# Side-chain changes in a minibinder against an acyl-CoA thioesterase

The target is an acyl-CoA thioesterase from Acidimicrobiales, a member of an enzyme class that hydrolyses acyl-CoA thioesters. The site lies mostly near its N-terminus, across helical segments, adjoining loops and a short stretch of strand.

Target sequence: MGISEEAAALYANDPSAVTYGIELIAADTDGAQVRMEIQPGMCNGLGIVHGGMVFLLADSAMAFASNSGDMPAVATSAEIDWLAPARAGQTLVATATRRWGSKRSGLWDITIATRDETDDTTIAVFRGRTRQVPRT

Starting binder, 88 residues: SNIERARADLDQLEAILERLERNPQDLTERVLARVIEKITDFNKHMRDGLAEARAAGDQAALAELDRLRRRRHYLIRRFSNIIRRKRQ

The two are predicted to dock like this:
């Protein structure tokens, strides 16, 4: 899986990627992969990454995948199940997969996992919905 | 320094963009990945450089980082133009 030209342009112009250190690994019309190192400022007082930061990374993966075609898309709904904690210094990888699409609607599954040399732990699963919108 | 690394990232990005402006069809999957790599590297060095300069109260470093930010914006517009040209 490479990086579509549309996702590359979106990433290049994305201030949140600068602020949070989000890295685009791959994106096309069928999926995307992004990664982010957890910084201390993303964590609660117990040193566990805030669930909203996990949600943000998942949403970013969906945005790059759903915007890899020739028509832009916006998120319309999402749900997440937080399954395990992660801590500062760990790297999160969010992998988006298109599950279904019809007309302008898209359905996406995103798995968020830690990445280490031998093993990954699933941190969350996310399902989101998008709608393509015409440029005007 | 982070400023020197950020400047080098933009120099390398600009060199890639100059080649692509001469021949937009050279924007292959591999070249696109290299563009994204330079943007990612710059974003990291910019973020680290700002944190360092702010902690030190280094106004000269902040001014230089702001110039690099404006240069980045210009280069990103050139990249967007290349993508548009290739589609046509």
């Amino acid at each position: 899986m490479g990086i579509s030209e549309e996702a590359a342009a979106l990433y290049a112009n994305d201030p949140s990627a600068v602020t949070y250190g989000i890295e685009l690994i791959a994106a096309d019309t069928d999926g995307a992969q992004v990664r982010m190192e957890i910084q201390p400022g993303m964590c609660n007082g117990l040193g566990i990454v805030h669930g909203g930061m996990v949600f943000l990374l998942a949403d970013s993966a969906m945005a790059f995948a759903s915007n890899s075609g020739d028509m832009p898309a916006v998120a319309t709904s999402a749900e997440i199940d937080w399954l395990a904690p992660a801590r500062a210094g760990q790297t999160l990888v969010a992998t988006a997969t298109r599950r279904w699409g019809s007309k302008r609607s898209g359905l996406w599954d995103i798995t968020i996992a830690t990445r280490d040399e031998t093993d990954d732990t699933t941190i969350a699963v996310f399902r989101g919905r998008t709608r393509q919108v015409p440029r005007t | 320094s982070n400023i020197e690394r950020a400047r080098a990232d933009l120099d390398q990005l600009e060199a890639i963009l100059e080649r692509l402006e001469r021949n937009p069809q050279d924007l292959t999957e591999r070249v696109l990945a290299r563009v994204i790599e330079k943007i990612t590297d710059f974003n990291k060095h910019m973020r680290d450089g700002l944190a360092e300069a702010r902690a030190a109260g280094d106004q000269a470093a902040l001014a230089e980082l702001d110039r690099l930010r404006r240069r980045r914006h210009y280069l990103i517009r050139r990249f967007s133009n290349i993508i548009r040209r290739k589609r046509q």

Every structure and effect on binding here comes from a structure prediction model's assessment, and none is measured. Binder helices 2 and 3 lie against a largely nonpolar patch formed by target Ile3, Ala8, Tyr11, Ala12 and Val18, bordered by target Glu5, Glu6 and Glu23. Each mutant is made from and compared with the baseline, the best design so far.

1. Leu27His/Arg72Met changes a loop leucine that grazes target Glu5 and a helix 3 arginine that hydrogen-bonds to the backbone of target Ala12. If the pair is introduced, the predicted verdict for binding is impairment. His27 has no steady contact, and Met72 only brushes Ala12. The lost hydrogen bond may contribute, but this mutant cannot separate the two changes.

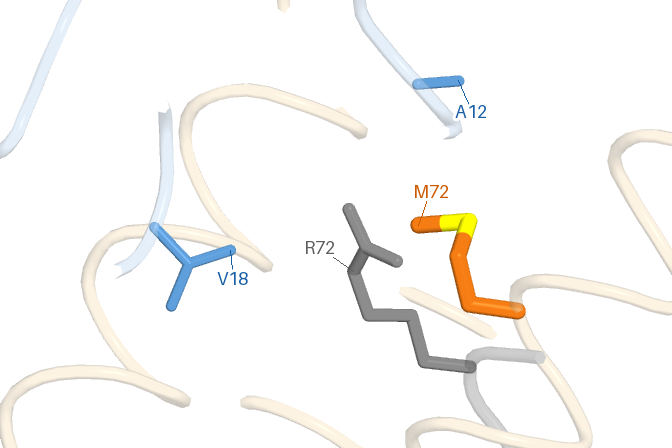
Arg72Met near target Ala12 and Val18, with the old side chain gray, the new one orange and target residues blue. These views use one predicted model apiece and draw its polar contacts as dashes; the text counts only contacts that most of the models share.

2. Leu27His alone replaces the leucine at the edge of target Glu5. The binder carrying it underperforms the baseline in predicted binding. His27 now packs against Glu5 and hydrogen-bonds to it, while binder Arg87 stops packing against target Glu6, as it also does in mutant 1. An exposed hydrogen bond competes with water and may be worth too little to compensate.

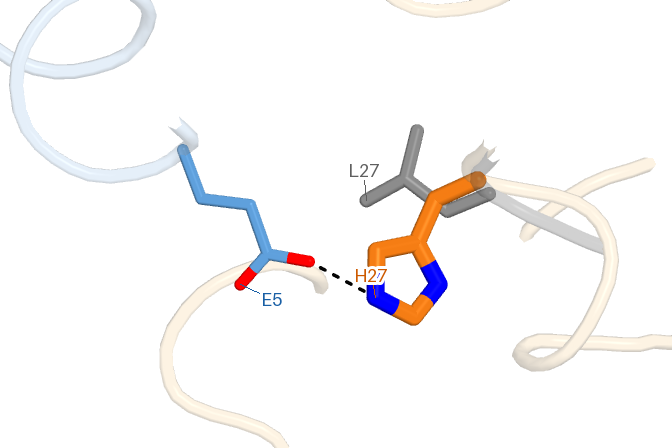
Leu27His beside target Glu5.

3. Arg47Trp/Arg87Tyr replaces two arginines: Arg47 on helix 2 rests on target Gly21, and Arg87 on helix 3 forms a salt bridge with target Glu6, close to the like charge of target Arg135. This mutant is expected to bind far less tightly than the baseline. The model cannot place it reliably. Added bulk or the removal of the salt bridge could be responsible.

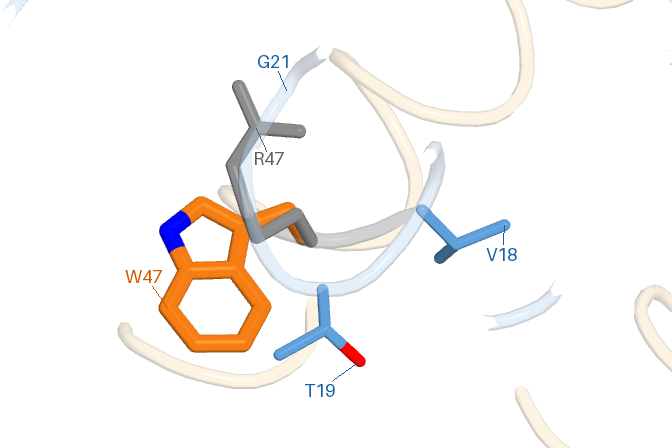
Arg47Trp, laid onto the earlier design's pose, with target Val18, Thr19 and Gly21.

4. Ile36Gln alters a helix 2 residue nestled among target Ile3, Ala8 and Tyr11. Per the model, binding moves sharply downward from the baseline. No dependable pose remains, probably because an amide is costly to bury in so nonpolar a spot.

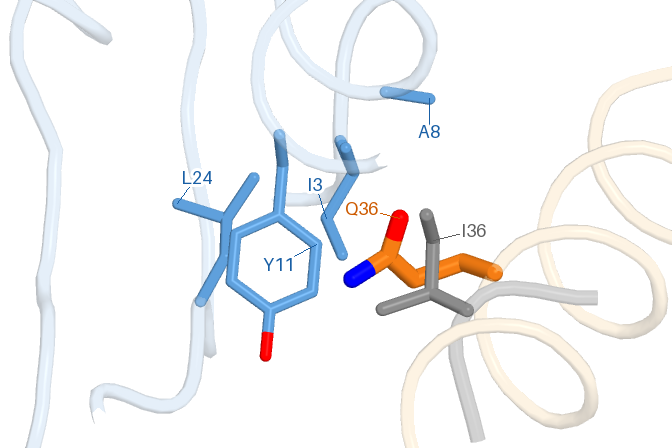
Ile36Gln among target Ile3, Ala8, Tyr11 and Leu24.

5. Ile39Lys/Arg87Lys changes the helix 2 isoleucine covering target Tyr11 and Ala12, along with the arginine paired with target Glu6. The mutant is predicted to lose a great deal of affinity, and its placement is uncertain. Since Lys87 preserves the charge, the likelier cause is Lys39 bringing a charge onto nonpolar surface, though neither change is isolated.

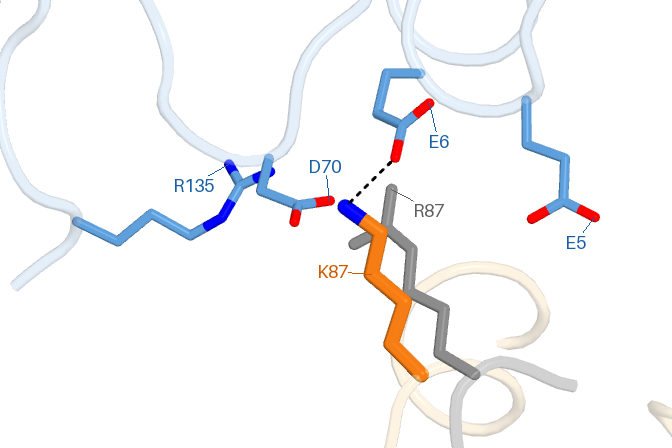
Arg87Lys with target Glu5, Glu6, Asp70 and Arg135.

6. Ile36Leu/Phe79Ile changes the isoleucine against target Ile3, Ala8 and Tyr11, and a helix 3 phenylalanine that also touches Ala8. As assessed by the model, the binder falls far short of the baseline, with no convincing pose. Both replacements are hydrophobic, which suggests that shape matters at one or both positions.

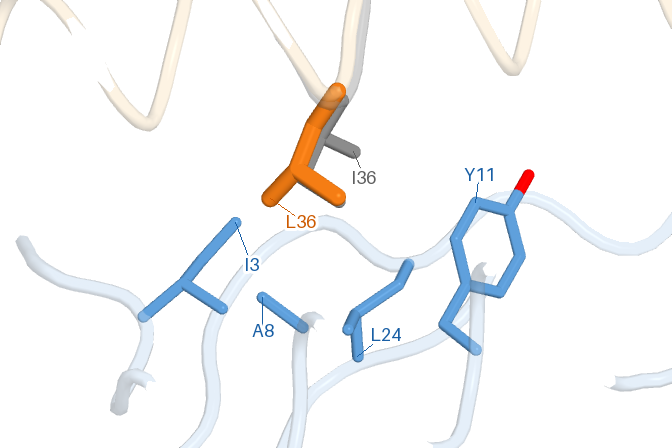
Ile36Leu facing target Ile3, Ala8, Tyr11 and Leu24.

7. Arg47Met puts a flexible, neutral chain in place of the arginine on target Gly21. If it is introduced, predicted binding is impaired. Met47 still rests on Gly21, so the contacts do not explain the drop. The positive charge may be useful near a site with several acidic residues.

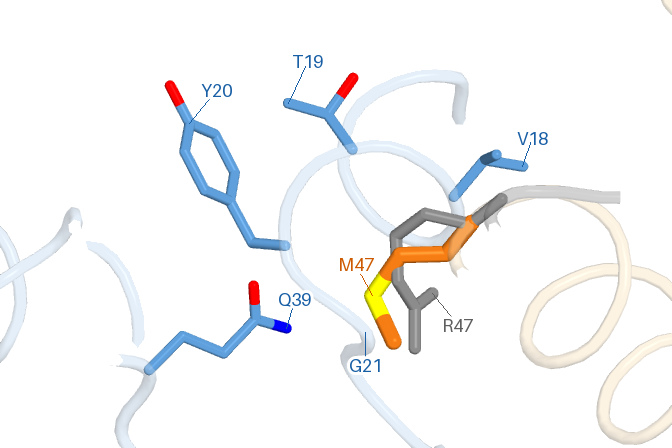
Arg47Met near target Val18, Thr19, Tyr20, Gly21 and Gln39.

8. Asn43Val changes a helix 2 asparagine lying against target Val18. With this change, the binder greatly underperforms the baseline in modelled binding and cannot be positioned with confidence. Valine branches close to the backbone and has no amide, so either fit or polarity may be the trouble. The starting design remains the baseline.

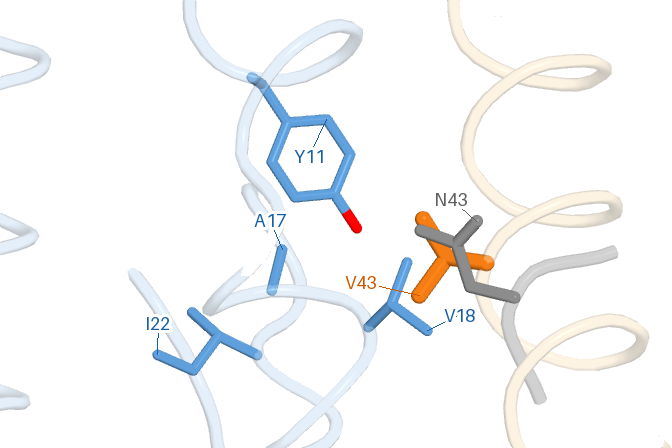
Asn43Val with target Tyr11, Ala17, Val18 and Ile22.

9. Glu29Gln neutralises a helix 2 glutamate that just reaches target Gly2. The mutant is expected to bind more tightly than the baseline. Gln29 hydrogen-bonds to the backbone of target Ile3, plausibly because an amide can donate a hydrogen bond where a carboxylate cannot. Elsewhere, binder Leu27 settles onto target Glu5, and target Asn13 gains packing from binder Ile76 and a hydrogen bond with binder Ser80. Binder Arg87 loses its packing against target Glu6. Gln29 is carried forward.

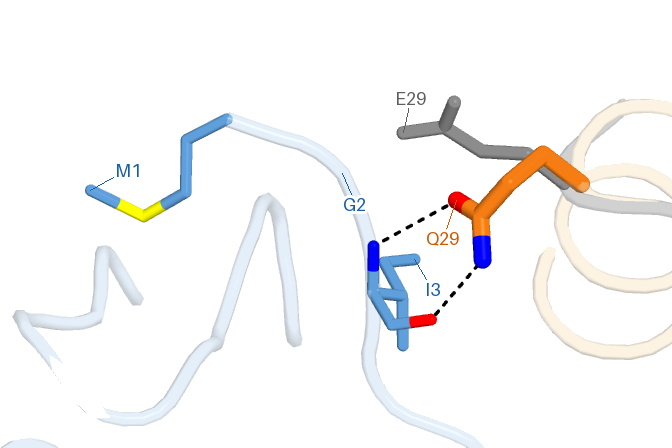
Glu29Gln beside target Met1, Gly2 and Ile3.

10. Leu32Ala/Ile36Lys changes successive turns of helix 2, where Leu32 covers target Glu5 and Ala8, and Ile36 meets target Ile3, Ala8 and Tyr11. Per the model, binding drops steeply relative to the new baseline. No reliable pose emerges. Trimming one hydrophobic side chain and charging its neighbour probably undoes the packing around Ala8.

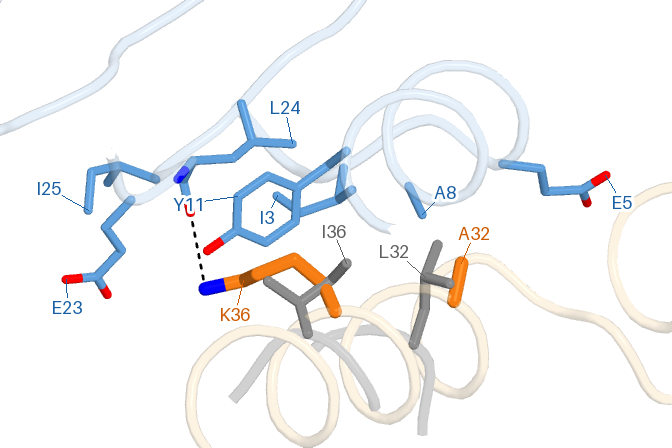
Leu32Ala/Ile36Lys with target residues including Ile3, Glu5, Ala8 and Tyr11.

11. Leu32Lys puts a positive charge where leucine touches target Glu5 and Ala8. The mutant is predicted to lose much of its affinity. Lys32 hydrogen-bonds to the backbone of target Ile3 and still lies along Glu5, but without a salt bridge, and it leaves Ala8. Binder Arg87 regains packing against target Glu6, while binder Phe79 loses it against target Ala12. The nonpolar contacts given up seem to outweigh the gains.

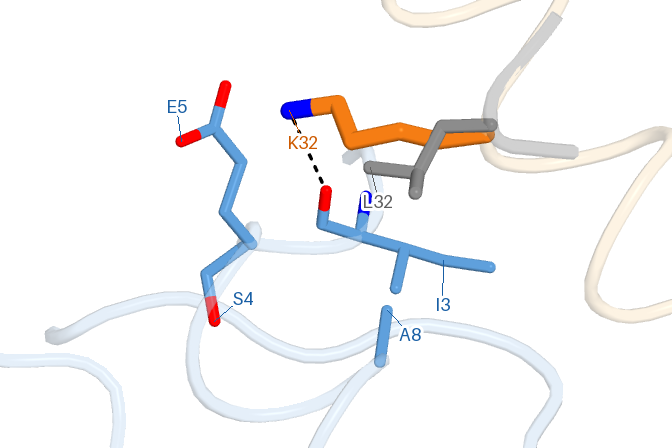
Leu32Lys with target Ile3, Ser4, Glu5 and Ala8.

12. Arg47Leu/Ile83Tyr changes the arginine on target Gly21 and a helix 3 isoleucine against target Glu5 and Ala9. In the computed assessment, the binder performs far below the baseline. Tyr83 keeps those partners and Leu47 only skims the surface, while binder Leu27 and Phe79 lose their packing against target Glu5 and Ala12, respectively. The larger ring may nudge the binder out of position, but its share of the loss is unknown.

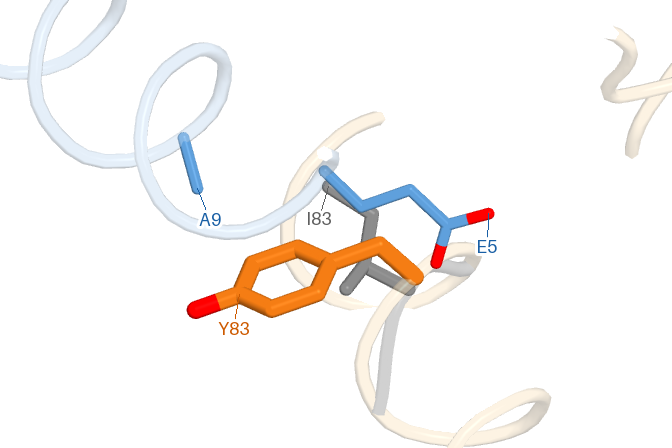
Ile83Tyr beside target Glu5 and Ala9.

13. Met46Tyr changes a helix 2 methionine that has no persistent contact with the target. If tyrosine is introduced, the predicted verdict for binding is improvement. Tyr46 packs against target Val18, and no other contact is lost. The broad, rigid ring probably covers nonpolar surface that methionine leaves open. Tyr46 joins Gln29 in the baseline.

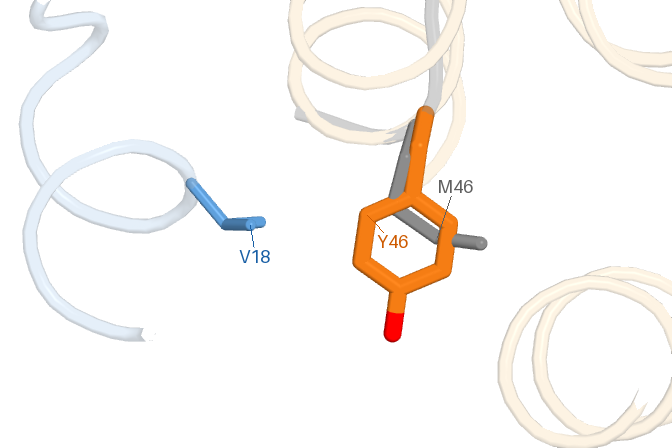
Met46Tyr beside target Val18.

14. Arg47Leu alone replaces an arginine that, in this baseline, lightly touches target Val18, Thr19, Gly21 and Gln39. The binder carrying it underperforms the baseline in predicted binding. Leu47 brushes the same residues except Gln39. With so little difference in contacts, the missing charge is a plausible cause, as with methionine.

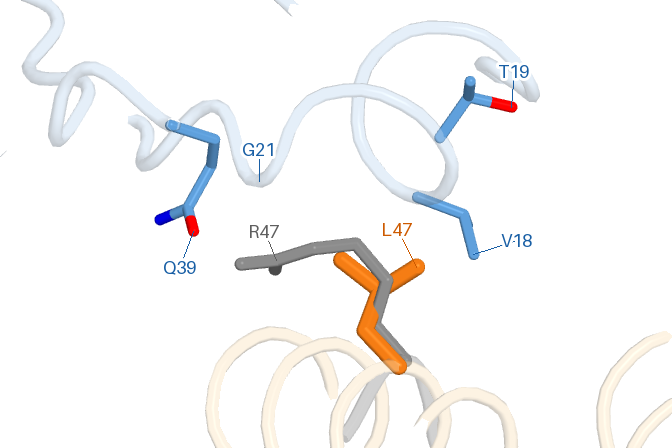
Arg47Leu with target Val18, Thr19, Gly21 and Gln39.

15. Leu27Tyr/Ile39Val enlarges the loop residue on target Glu5 and shortens the isoleucine on target Tyr11 and Ala12. The mutant is expected to bind less tightly than the baseline. Both new residues keep the same partners, so the contacts offer no explanation, although valine may fill its space less completely.

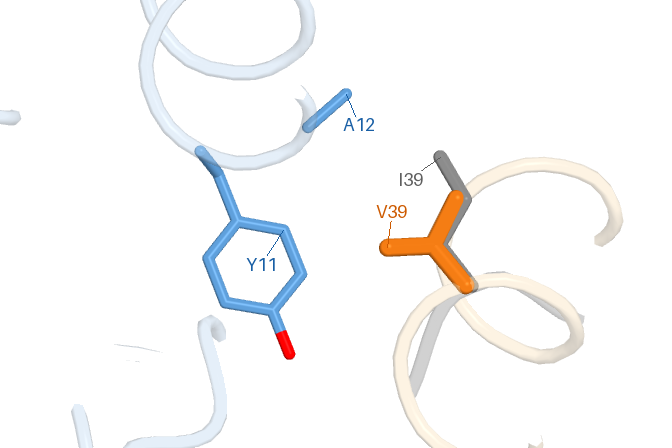
Ile39Val against target Tyr11 and Ala12.

16. Leu32Tyr places an aromatic ring where leucine meets target Glu5 and Ala8. Per the model, binding moves far below the baseline, and the pose becomes unreliable. The ring is probably too bulky. Taken with the lysine and alanine mutants, this suggests a space suited to a medium-sized aliphatic chain.

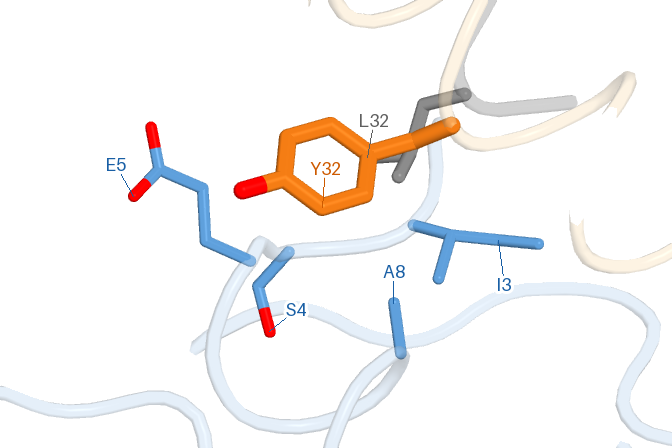
Leu32Tyr with target Ile3, Ser4, Glu5 and Ala8.

17. Arg47Trp, this time by itself, replaces the arginine skimming target Val18, Thr19, Gly21 and Gln39. The mutant is predicted to suffer a large loss of affinity, even though Trp47 packs against Thr19 and Gln39. Like methionine and leucine it removes the charge, and its rigid bulk may add a further penalty.

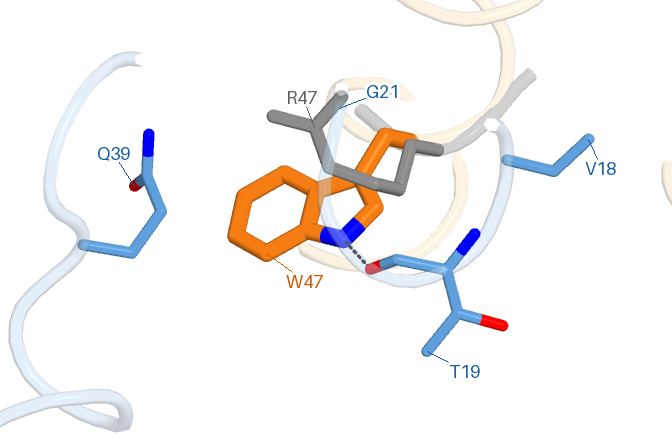
Arg47Trp with target Val18, Thr19, Gly21 and Gln39.

18. Arg47Ser/Arg72Ile changes that same lightly engaged arginine and the one hydrogen-bonded to the backbone of target Ala12. As assessed by the model, the binder greatly underperforms the baseline. Ser47 makes a hydrogen bond to the backbone of target Val18, but Ile72 finds no lasting contact. The new bond apparently cannot make up for two long, charged side chains, though their separate costs are unresolved.

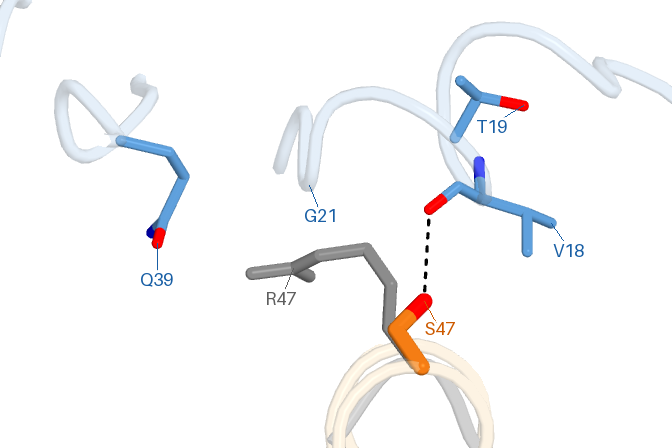
Arg47Ser with target Val18, Thr19, Gly21 and Gln39.

19. Arg69Met/Ile76Val changes two helix 3 residues, an arginine with no steady target contact and an isoleucine resting on target Ala12. If both are introduced, predicted binding improves. Met69 grazes target Val18, Val76 packs against target Ala12 and Asn13, and binder Leu32 now reaches target Ile3. The smaller valine may let the helices seat more closely, or methionine may better suit the surroundings of Val18. Neither is isolated, and both are carried forward.

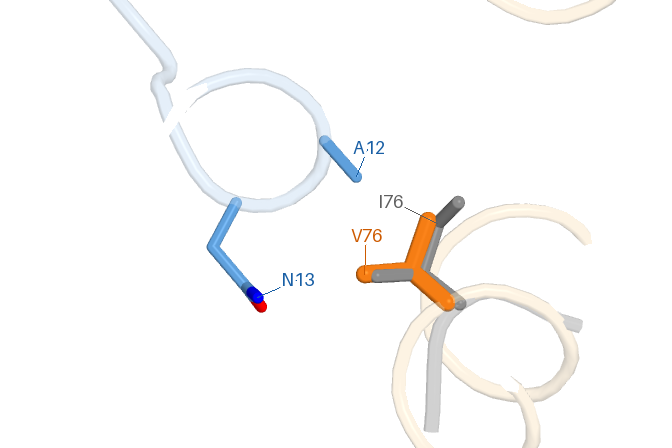
Ile76Val against target Ala12 and Asn13.

The best design overall is mutant 19, which carries Glu29Gln/Met46Tyr/Arg69Met/Ile76Val and is predicted to bind far better than the start, with a confidently modelled interface.

Final sequence: SNIERARADLDQLEAILERLERNPQDLTQRVLARVIEKITDFNKHYRDGLAEARAAGDQAALAELDRLMRRRHYLVRRFSNIIRRKRQ

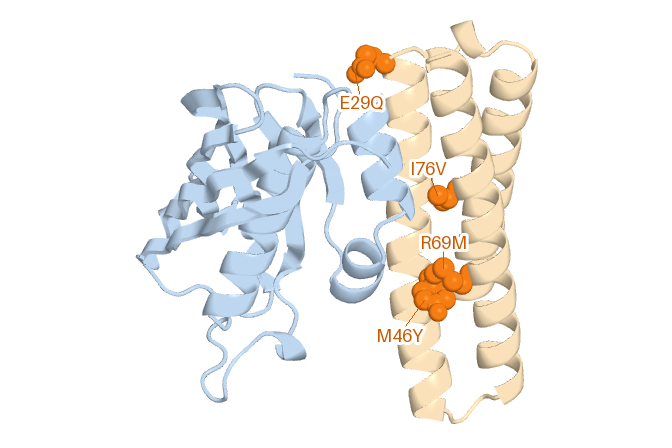
The whole final complex, with the target pale blue, the binder pale orange and the side chains that differ from the start as orange spheres.

Against this target, the predictions favor a closely fitted hydrophobic centre: binder Leu32, Ile36, Ile39 and Phe79 over target Ile3, Ala8, Tyr11 and Ala12. The evidence is most direct at positions 32 and 36, since 39 and 79 change only in pairs. Around them, the favored design has aliphatic side chains, with Leu27 on target Glu5, Ile83 on target Glu5 and Ala9, and Val76, introduced together with Met69, on target Ala12 and Asn13. Target Val18 is best served by the binder's small polar Asn43 and aromatic Tyr46.

At the rim, the predictions favor a neutral amide at binder position 29 for the backbone of target Ile3, and arginine at 47 despite its modest contacts. The final design also hydrogen-bonds through Thr40 to target Tyr11, Arg72 to the backbone of target Ala12, and Ser80 to target Asn13. Binder Lys86 forms a salt bridge with target Glu5, as Arg87 does with target Glu6 and Asp70, although none of these five binder residues is tested alone.

The changes to avoid are polar or charged groups in the hydrophobic centre, large rings at binder positions 32 and 47, valine at 43, histidine at 27 and neutral replacements for Arg47. A new hydrogen bond is not enough in itself: the favored mutants add contacts while leaving the central packing intact.